The target was the protein component of ribonuclease P from Thermotogota.

Target sequence: MNLKDQSLSKNERLRRKADFDRVFKKGKSIVDPFFVVLYVKNGLPFSRIGVSIKRKFGKANSRNRLRRLVKEVYRTNKSAFPNGYDILFIARKDLSDLFKKRKVGFIDMVPVVIRIAEKTGETSDEKDTAVSDRFLQEKDLT

Starting minibinder: DEFFEELLNYMADIMDLVYSGDIPKAKKKAKEMLKEFEKKYGKYSDEEAETFRNMAQQVKRIIKEEMRAKKQ

Modelled complex:
Amino acid sequence: MNLKDQSLSKNERLRRKADFDRVFKKGKSIVDPFFVVLYVKNGLPFSRIGVSIKRKFGKANSRNRLRRLVKEVYRTNKSAFPNGYDILFIARKDLSDLFKKRKVGFIDMVPVVIRIAEKTGETSDEKDTAVSDRFLQEKDLT
Amino acid sequence: DEFFEELLNYMADIMDLVYSGDIPKAKKKAKEMLKEFEKKYGKYSDEEAETFRNMAQQVKRIIKEEMRAKKQ
């Protein structure tokens, strides 16, 4: 197994209109001080990510740097996220304010992305409850 | 794509209001977003209009979830 197995390929990037539509239609949400994160199962053997940065965050070069940092932190911490999901990171104002006041690097972004990853694991409890109720009814029939 | 960027910008603005606890302003901003896109566009493709509608519904769900969580 080489290091490329943890890299972020072009196929692992969320770019198509239909994928955004599905995320909006069916996605679950996490509201964090720095991001709104939408995520939904995609039916693929791998996850895909997208990062949206408002134009008023800064100039295109600065926004692209922040996108790359988020993608890099995600790529090196993929195992903390569920596999087979489309995940959309939407940057919020507080992140913009932090970015404007100082350089934001890998070290600053790691704890942000990790706490979001932890929350993606917590949402399975709602589905488990609903499935358990239906399963109990099916169990009664078997 | 400038359509999706504009949509995502509205989402971020609304969520900033929700997180700060200003739910009335968040709802007003979501309504404003809907009116703005309706006013501009007979120009949207059917797919773009559906994507816009789905995002608006997602925003409504998030607002409801945040309001429920805060009542506890």
């Amino acid at each position: 197994m080489n290091l490329k197995d943890q890299s972020l390929s072009k196929n692992e990037r969320l770019r198509r209109k239909a994928d955004f539509d599905r995320v909006f239609k069916k996605g679950k949400s996490i509201v964090d001080p720095f991001f709104v994160v939408l995520y939904v199962k995609n039916g693929l053997p791998f996850s895909r990510i997208g990062v949206s940065i408002k134009r008023k965050f800064g100039k295109a070069n600065s926004r692209n740097r922040l996108r790359r940092l988020v993608k890099e932190v995600y790529r090196t911490n993929k195992s903390a996220f569920p596999n087979g999901y489309d995940i959309l990171f939407i940057a919020r104002k507080d992140l913009s304010d932090l970015f404007k006041k100082r350089k934001v690097g890998f070290i600053d972004m790691v704890p942000v992305v990790i706490r979001i990853a932890e929350k993606t694991g917590e949402t399975s409890d709602e589905k488990d409850t609903a499935v358990s109720d239906r399963f109990l009814q099916e169990k009664d029939l078997t | 794509d400038e359509f999706f960027e504009e949509l995502l910008n509205y989402m971020a603005d609304i969520m900033d209001l929700v997180y700060s606890g200003d739910i009335p302003k968040a709802k007003k901003k979501a309504k404003e977003m809907l009116k703005e896109f309706e006013k501009k566009y007979g120009k949207y493709s059917d797919e773009e209009a559906e994507t816009f509608r789905n995002m608006a519904q997602q925003v409504k769900r998030i607002i409801k979830e945040e309001m429920r969580a805060k009542k506890q």

All structures and outcomes below were computed from models of the interface, and none was measured.

The F4L/N9E variant was predicted to engage the target more strongly than the starting design. In binder helix 1, Leu4 kept the phenylalanine's contacts with target Lys17 and Phe20. Glu9 stayed against target Lys54 and added a salt bridge and backbone hydrogen bond to Arg55, a plausible source of the gain. This variant became the parent.

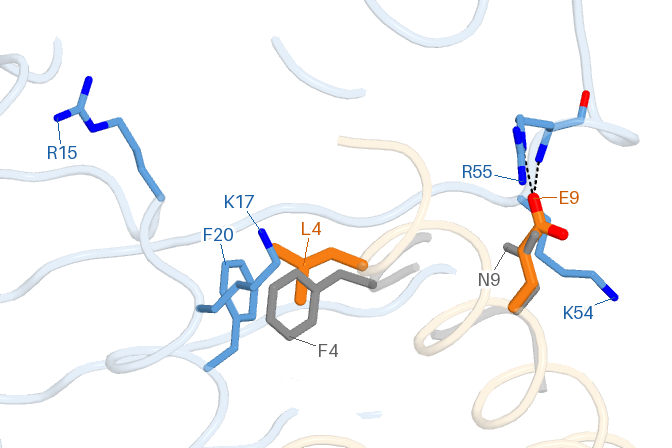
F4L and N9E beside target Lys17, Phe20, Lys54 and Arg55, with old side chains gray, new ones orange and target residues blue. These views use one predicted model apiece and draw its polar contacts as dashes; the text follows the consensus of the predictions, so the two can differ.

With E50S, M55A, Q57R and Q58F in helix 3, the binder was expected to outbind the parent by a wide margin. In a shifted pose, Ser50 hydrogen-bonded to target Asp21, replacing a like charge. Phe58 exchanged a hydrogen bond to target Gly27 for packing against Phe24, while retaining Leu38. Binder Ala55 still touched target Phe24, and binder Arg57 made no lasting contact. Less repulsion and a better hydrophobic fit may both have helped. All four substitutions were carried forward.

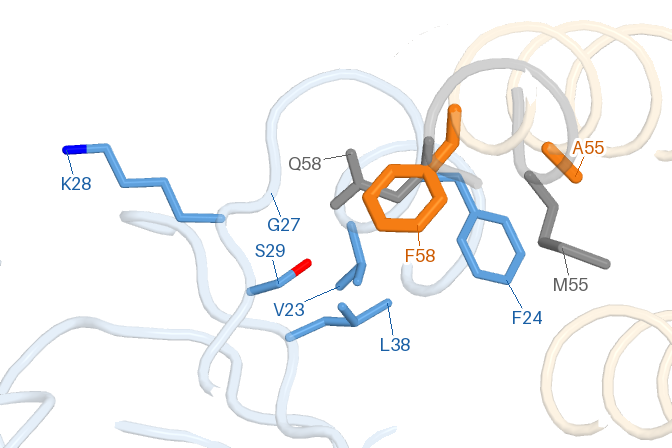
Q58F and M55A near target Phe24, Gly27 and Leu38.

When M15F, Y19D, S20E and N54Y were made, predicted binding fell sharply. The pose moved, and binder Phe15 kept only Val36 of the target's Val36, Leu38 and Ile90 patch. Binder Asp19 traded hydrophobic packing for a salt bridge with target Arg92, but lay near the acidic Asp94. Binder Glu20 and Tyr54 lost hydrogen bonds to target Arg92 and Asp21, respectively.

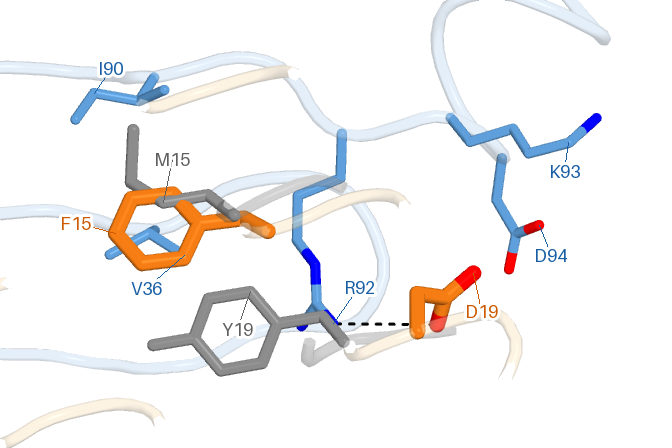
Y19D and M15F near target Val36, Arg92 and Asp94, with the old binder overlaid on the new pose.

Modelled engagement intensified in the E9D/N54S variant. Binder Asp9 preserved the glutamate's bonds to target Arg55 and also packed against it. Binder Ser54 likewise added packing against target Asp21 while keeping its hydrogen bond and its contacts with Phe24 and Lys25. Shorter side chains seemed to supply the same chemistry with a closer fit, and this variant became the parent.

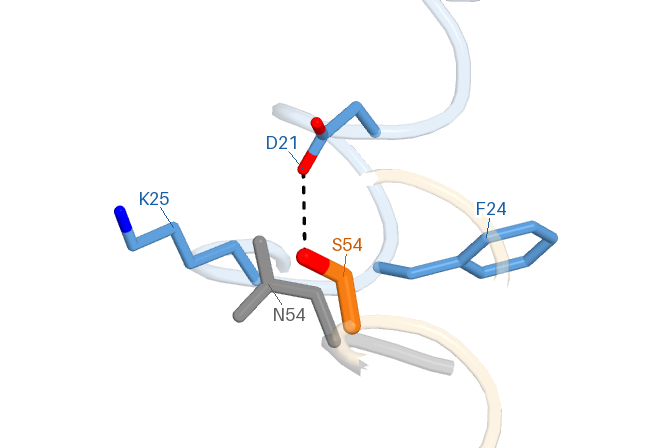
N54S beside target Asp21, Phe24 and Lys25.

A binder carrying S20L and A55I was predicted to underperform the parent badly. Leu20 could not reproduce the serine's hydrogen bond to target Arg92. Ile55 still met target Phe24, but its branched side chain may have crowded a space that suited alanine.

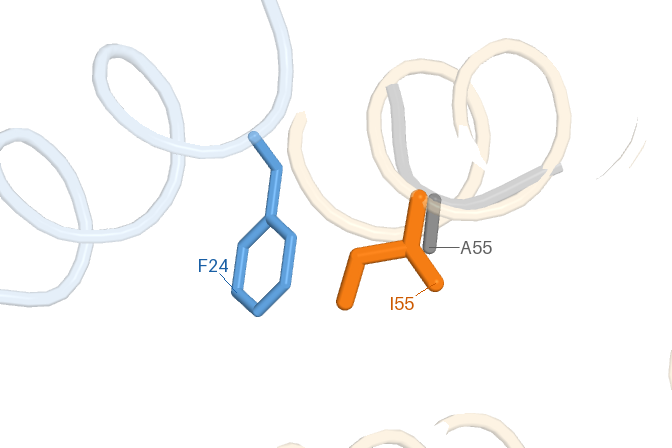
A55I and target Phe24, with the old binder overlaid on the new pose.

Introducing D16N and A55E sent predicted binding steeply down. No reliable pose emerged, so the new contacts were unknown. Judging from the parent, the variant removed the charge pairing binder Asp16 with target Arg92 and placed a carboxylate against the target's nonpolar Phe24.

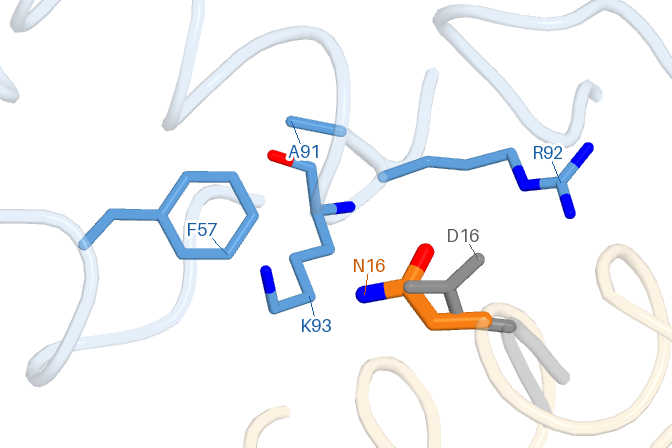
D16N near target Arg92 and Lys93, with the variant placed on the parent's pose.

The D13L/M15Q/T51Y/A55M variant's predicted engagement also faded greatly, and it could not be placed with confidence. In the parent, Asp13 had paired with target Lys54 and Met15 had covered the hydrophobic patch, roles poorly suited to leucine and glutamine, respectively. Binder Tyr51 and Met55 may also have crowded target Asp21 and Phe24.

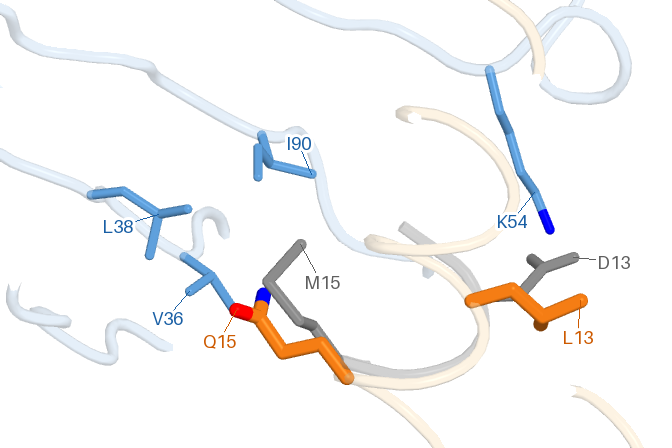
M15Q and D13L near target Val36, Leu38, Lys54 and Ile90, with the variant placed on the parent's pose.

With K31R and R53S, the binder was expected to track the parent closely. Neither position had held a steady contact, and afterwards Arg31, in helix 2, only grazed target Thr142. Neither substitution was kept.

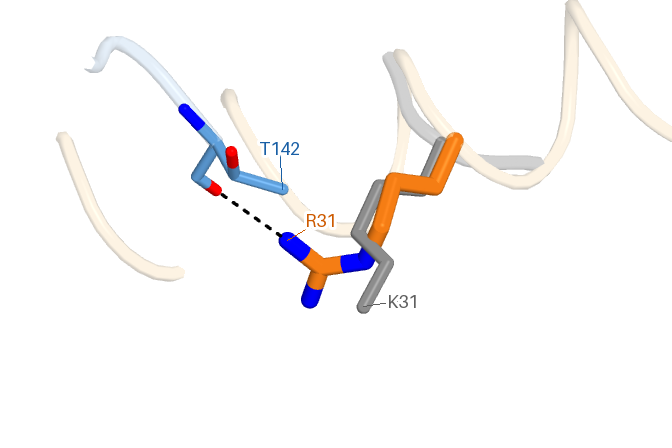
K31R and target Thr142, with the old binder overlaid on the new pose.

Making E5Q and A12V left predicted binding about where it was. Binder Gln5 still lay against target Arg55 but lost the salt bridge, while binder Val12 packed against target Ser52, Lys54 and Ile90, a surface alanine had scarcely reached. The effects may have cancelled or both been small, and the parent was retained.

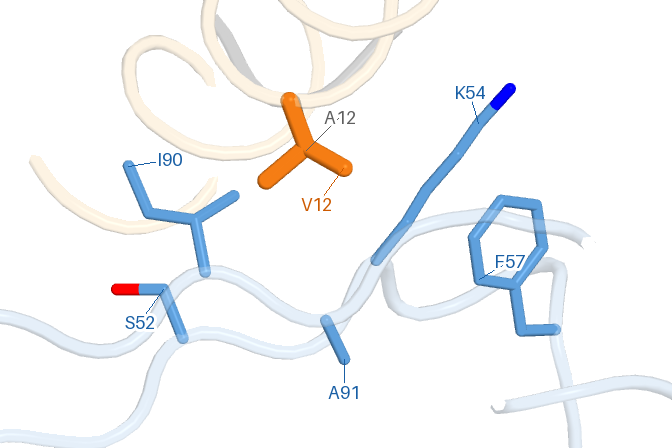
A12V beside target Ser52, Lys54 and Ile90.

Engagement was predicted to weaken in the L8F/D9N variant. Binder Phe8 reached beyond target Phe20 and Phe24 to Ser52 and Leu88, while binder Asn9 kept the backbone hydrogen bond to target Arg55 without the salt bridge. Binder Ser54 also lost its packing against target Phe24 and Lys25. The larger ring apparently did not compensate.

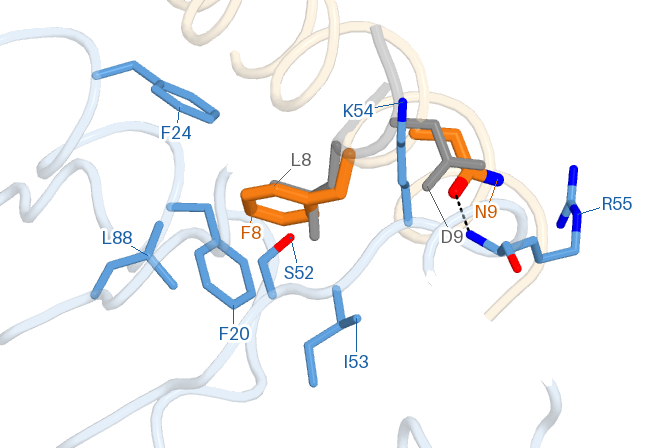
L8F and D9N near target Phe20, Phe24, Arg55 and Leu88.

With D1E and E47Y included, the binder was expected to fall short of the parent. Glu1, at the amino terminus, lost the salt bridge to target Lys17 despite keeping its charge. Tyr47 rested on target Ala18 but gave up the glutamate's hydrogen bond to that backbone and its contact with Lys17, suggesting a looser hold on this edge of the site.

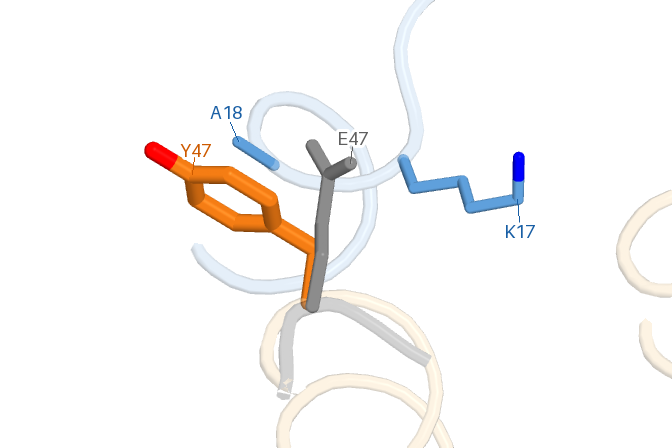
E47Y beside target Lys17 and Ala18.

When D9Y and F58L were introduced, computed binding stayed roughly level. Binder Tyr9 still packed against target Lys54 and Arg55, and hydrogen-bonded to Arg63, while binder Glu6 took over the charge pairing with target Arg55. Binder Leu58 held target Phe24 but lost Leu38. The new contacts may have offset the losses, and the parent was kept.

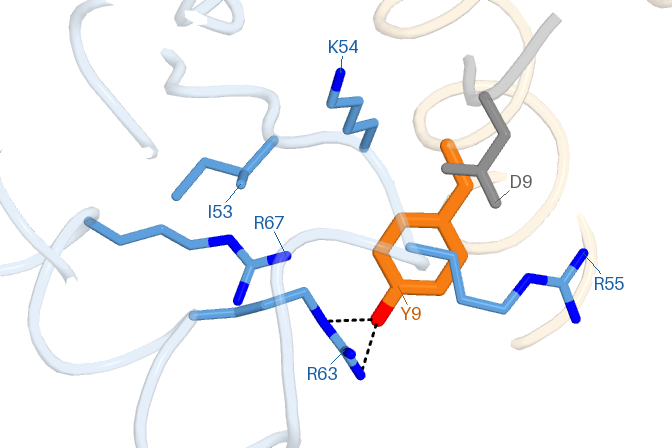
D9Y near target Lys54, Arg55 and Arg63.

The S20N/S54R variant's modelled engagement dropped markedly. Binder Arg54 formed a salt bridge with target Asp21, but left Phe24 and brought positive charge close to Lys25. Binder Asn20 preserved the hydrogen bond to target Arg92, yet nearby binder Asp16 lost its bond to the target's Lys93 backbone. Either disturbance could have been costly.

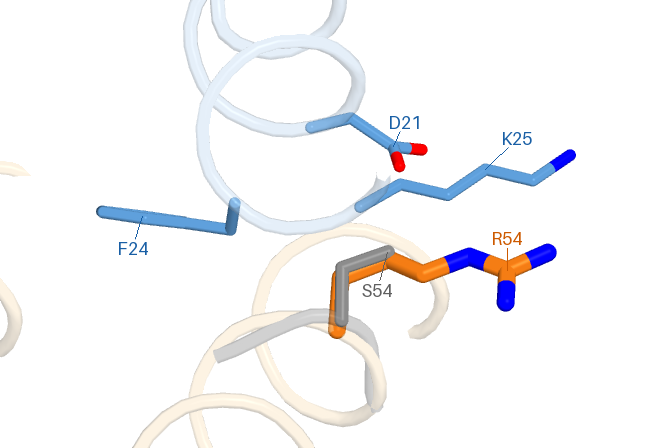
S54R beside target Asp21, Phe24 and Lys25.

Carrying L7Q and D9M, the binder was predicted to lag far behind the parent. Position 7 only brushed target Phe24 before and after. Met9 kept its packing but lost both polar bonds to target Arg55 and, unlike tyrosine, offered no replacement hydrogen bond, which may explain the difference.

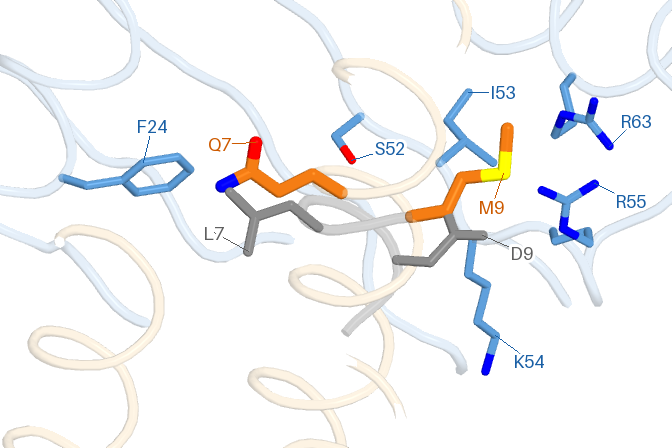
D9M and L7Q near target Phe24, Lys54 and Arg55.

Combining E5Q, S20G, E47Q and S54H left predicted binding essentially unchanged. Binder His54 reproduced the serine's contacts, and binder Gln47 moved its hydrogen bond from target Ala18 to Asp21. Binder Gln5 and Gly20 gave up polar bonds to target Arg55 and Arg92, suggesting that those bonds were dispensable here. The variant was not adopted.

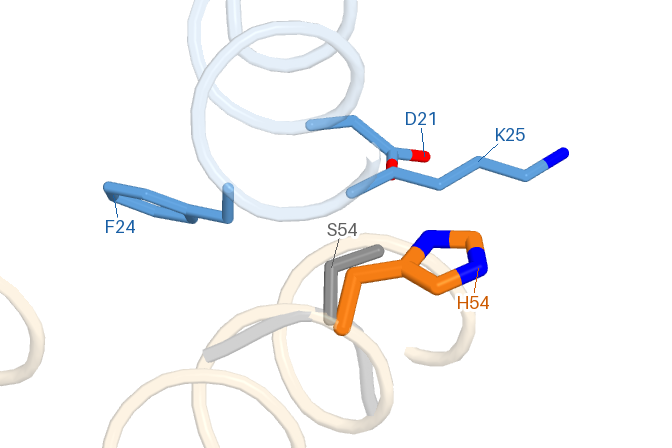
S54H beside target Asp21, Phe24 and Lys25, with the old binder overlaid on the new pose.

Predicted engagement was far weaker in the D9W/D16Y/S20Q/A55F variant. Binder Trp9 and Tyr16 lost the salt bridges to target Arg55 and Arg92 and, in a shifted pose, reached target Phe57 and Pro33, respectively. Binder Gln20 lost contact, while binder Phe55 stayed on target Phe24. The added bulk probably displaced the binder.

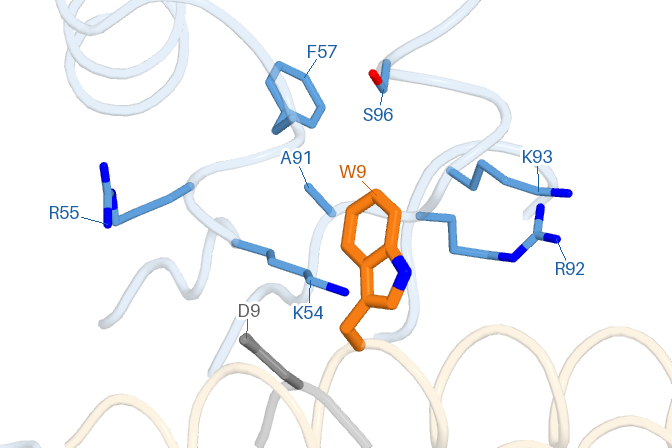
D9W near target Lys54, Phe57, Arg92 and Lys93.

With L4F and E6F, the binder was expected to bind much less well than the parent. Phe4 touched target Lys17 as well as Phe20, and position 6 remained at the fringe of target Arg55. Binder Phe3 lost its contact with target Lys17, but the contacts did not explain so large a decline.

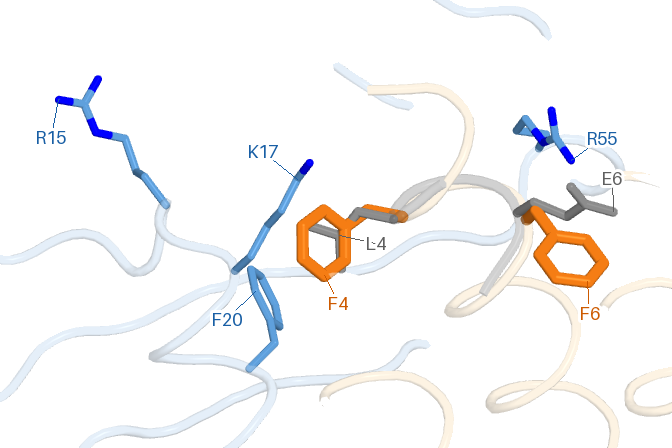
L4F and E6F near target Lys17, Phe20 and Arg55.

When D1N, A12F, E47I and E48K were made, computed binding went down steeply. Three binder acids disappeared from around target Lys17, along with the salt bridge to it and the hydrogen bond to Ala18. Binder Phe12 packed against target Ser52, Ile53, Lys54 and Ile90, but may have been too large where valine had fitted.

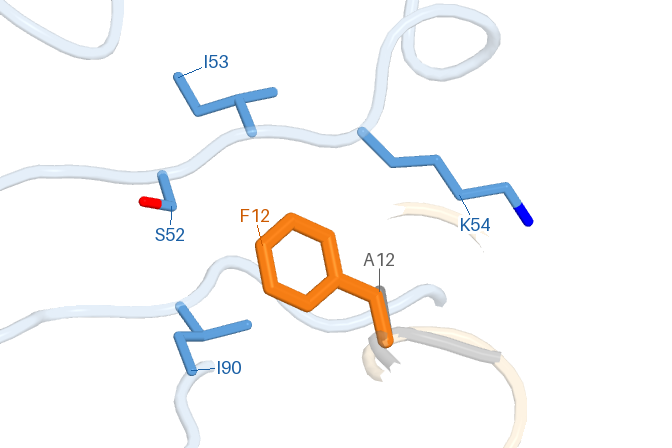
A12F near target Ser52, Ile53, Lys54 and Ile90, with the old binder overlaid on the new pose.

The F3H/E5A/E6M/D16E variant's predicted engagement declined. Binder His3 lost target Lys17, binder Ala5 lost the salt bridge to target Arg55, and binder Met6 remained peripheral. Binder Glu16 still paired with target Arg92 but no longer bonded to the Lys93 backbone, suggesting that length mattered as well as charge.

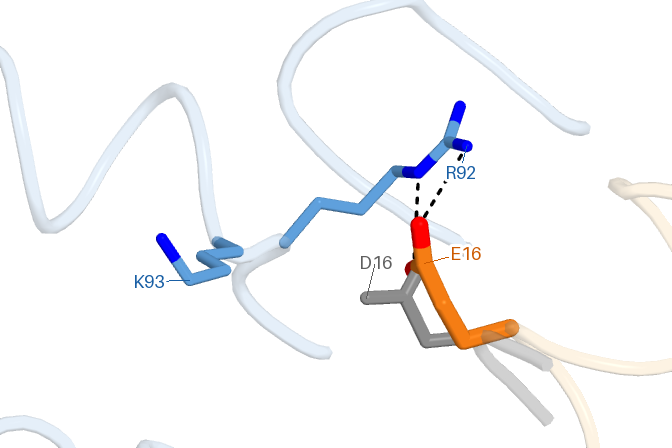
D16E beside target Arg92 and Lys93.

The best design overall was therefore the E9D/N54S variant, which differed from the start by F4L, N9D, E50S, N54S, M55A, Q57R and Q58F. Its interface was modelled with confidence, and it was predicted to bind far better than the starting design.

Final sequence: DEFLEELLDYMADIMDLVYSGDIPKAKKKAKEMLKEFEKKYGKYSDEEASTFRSAARFVKRIIKEEMRAKKQ

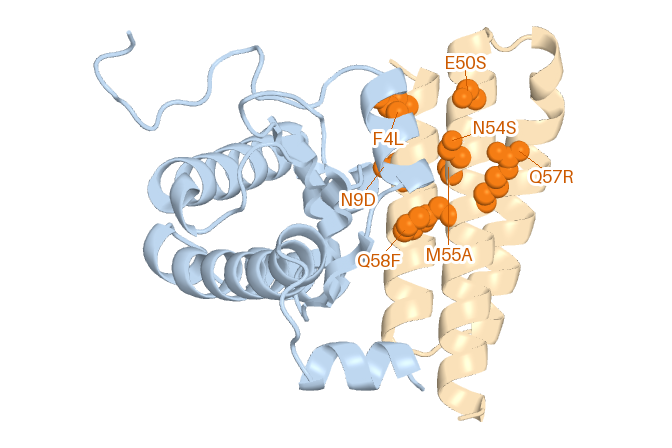
The final complex, with the target pale blue, the binder pale orange and side chains differing from the start as orange spheres.

Because substitutions were always made in groups, the preferences of single positions remained inferences. The predictions favored a hydrophobic center, with binder Leu4, Leu8, Met11, Ala55 and Phe58 covering target Phe20 and Phe24, and binder Met15 and Tyr19 covering the target's strand residues Val31, Val36, Leu38 and Ile90. Around it they favored short acids: binder Asp1, Asp9, Asp13 and Asp16, paired respectively with target Lys17, Arg55, Lys54 and Arg92. Opposite target Asp21 they favored neutral hydrogen-bond donors, such as binder Ser50 and Ser54.

In the combinations tried, the binder tolerated Tyr9, Val12, Gly20, His54 and Leu58. The predictions disfavored variants with anything larger than alanine at binder position 55 or serine at 20, phenylalanine at 4, 8 or 12, arginine or tyrosine at 54, a replacement for Met15 or Asp16, or wholesale loss of the acids facing target Lys17.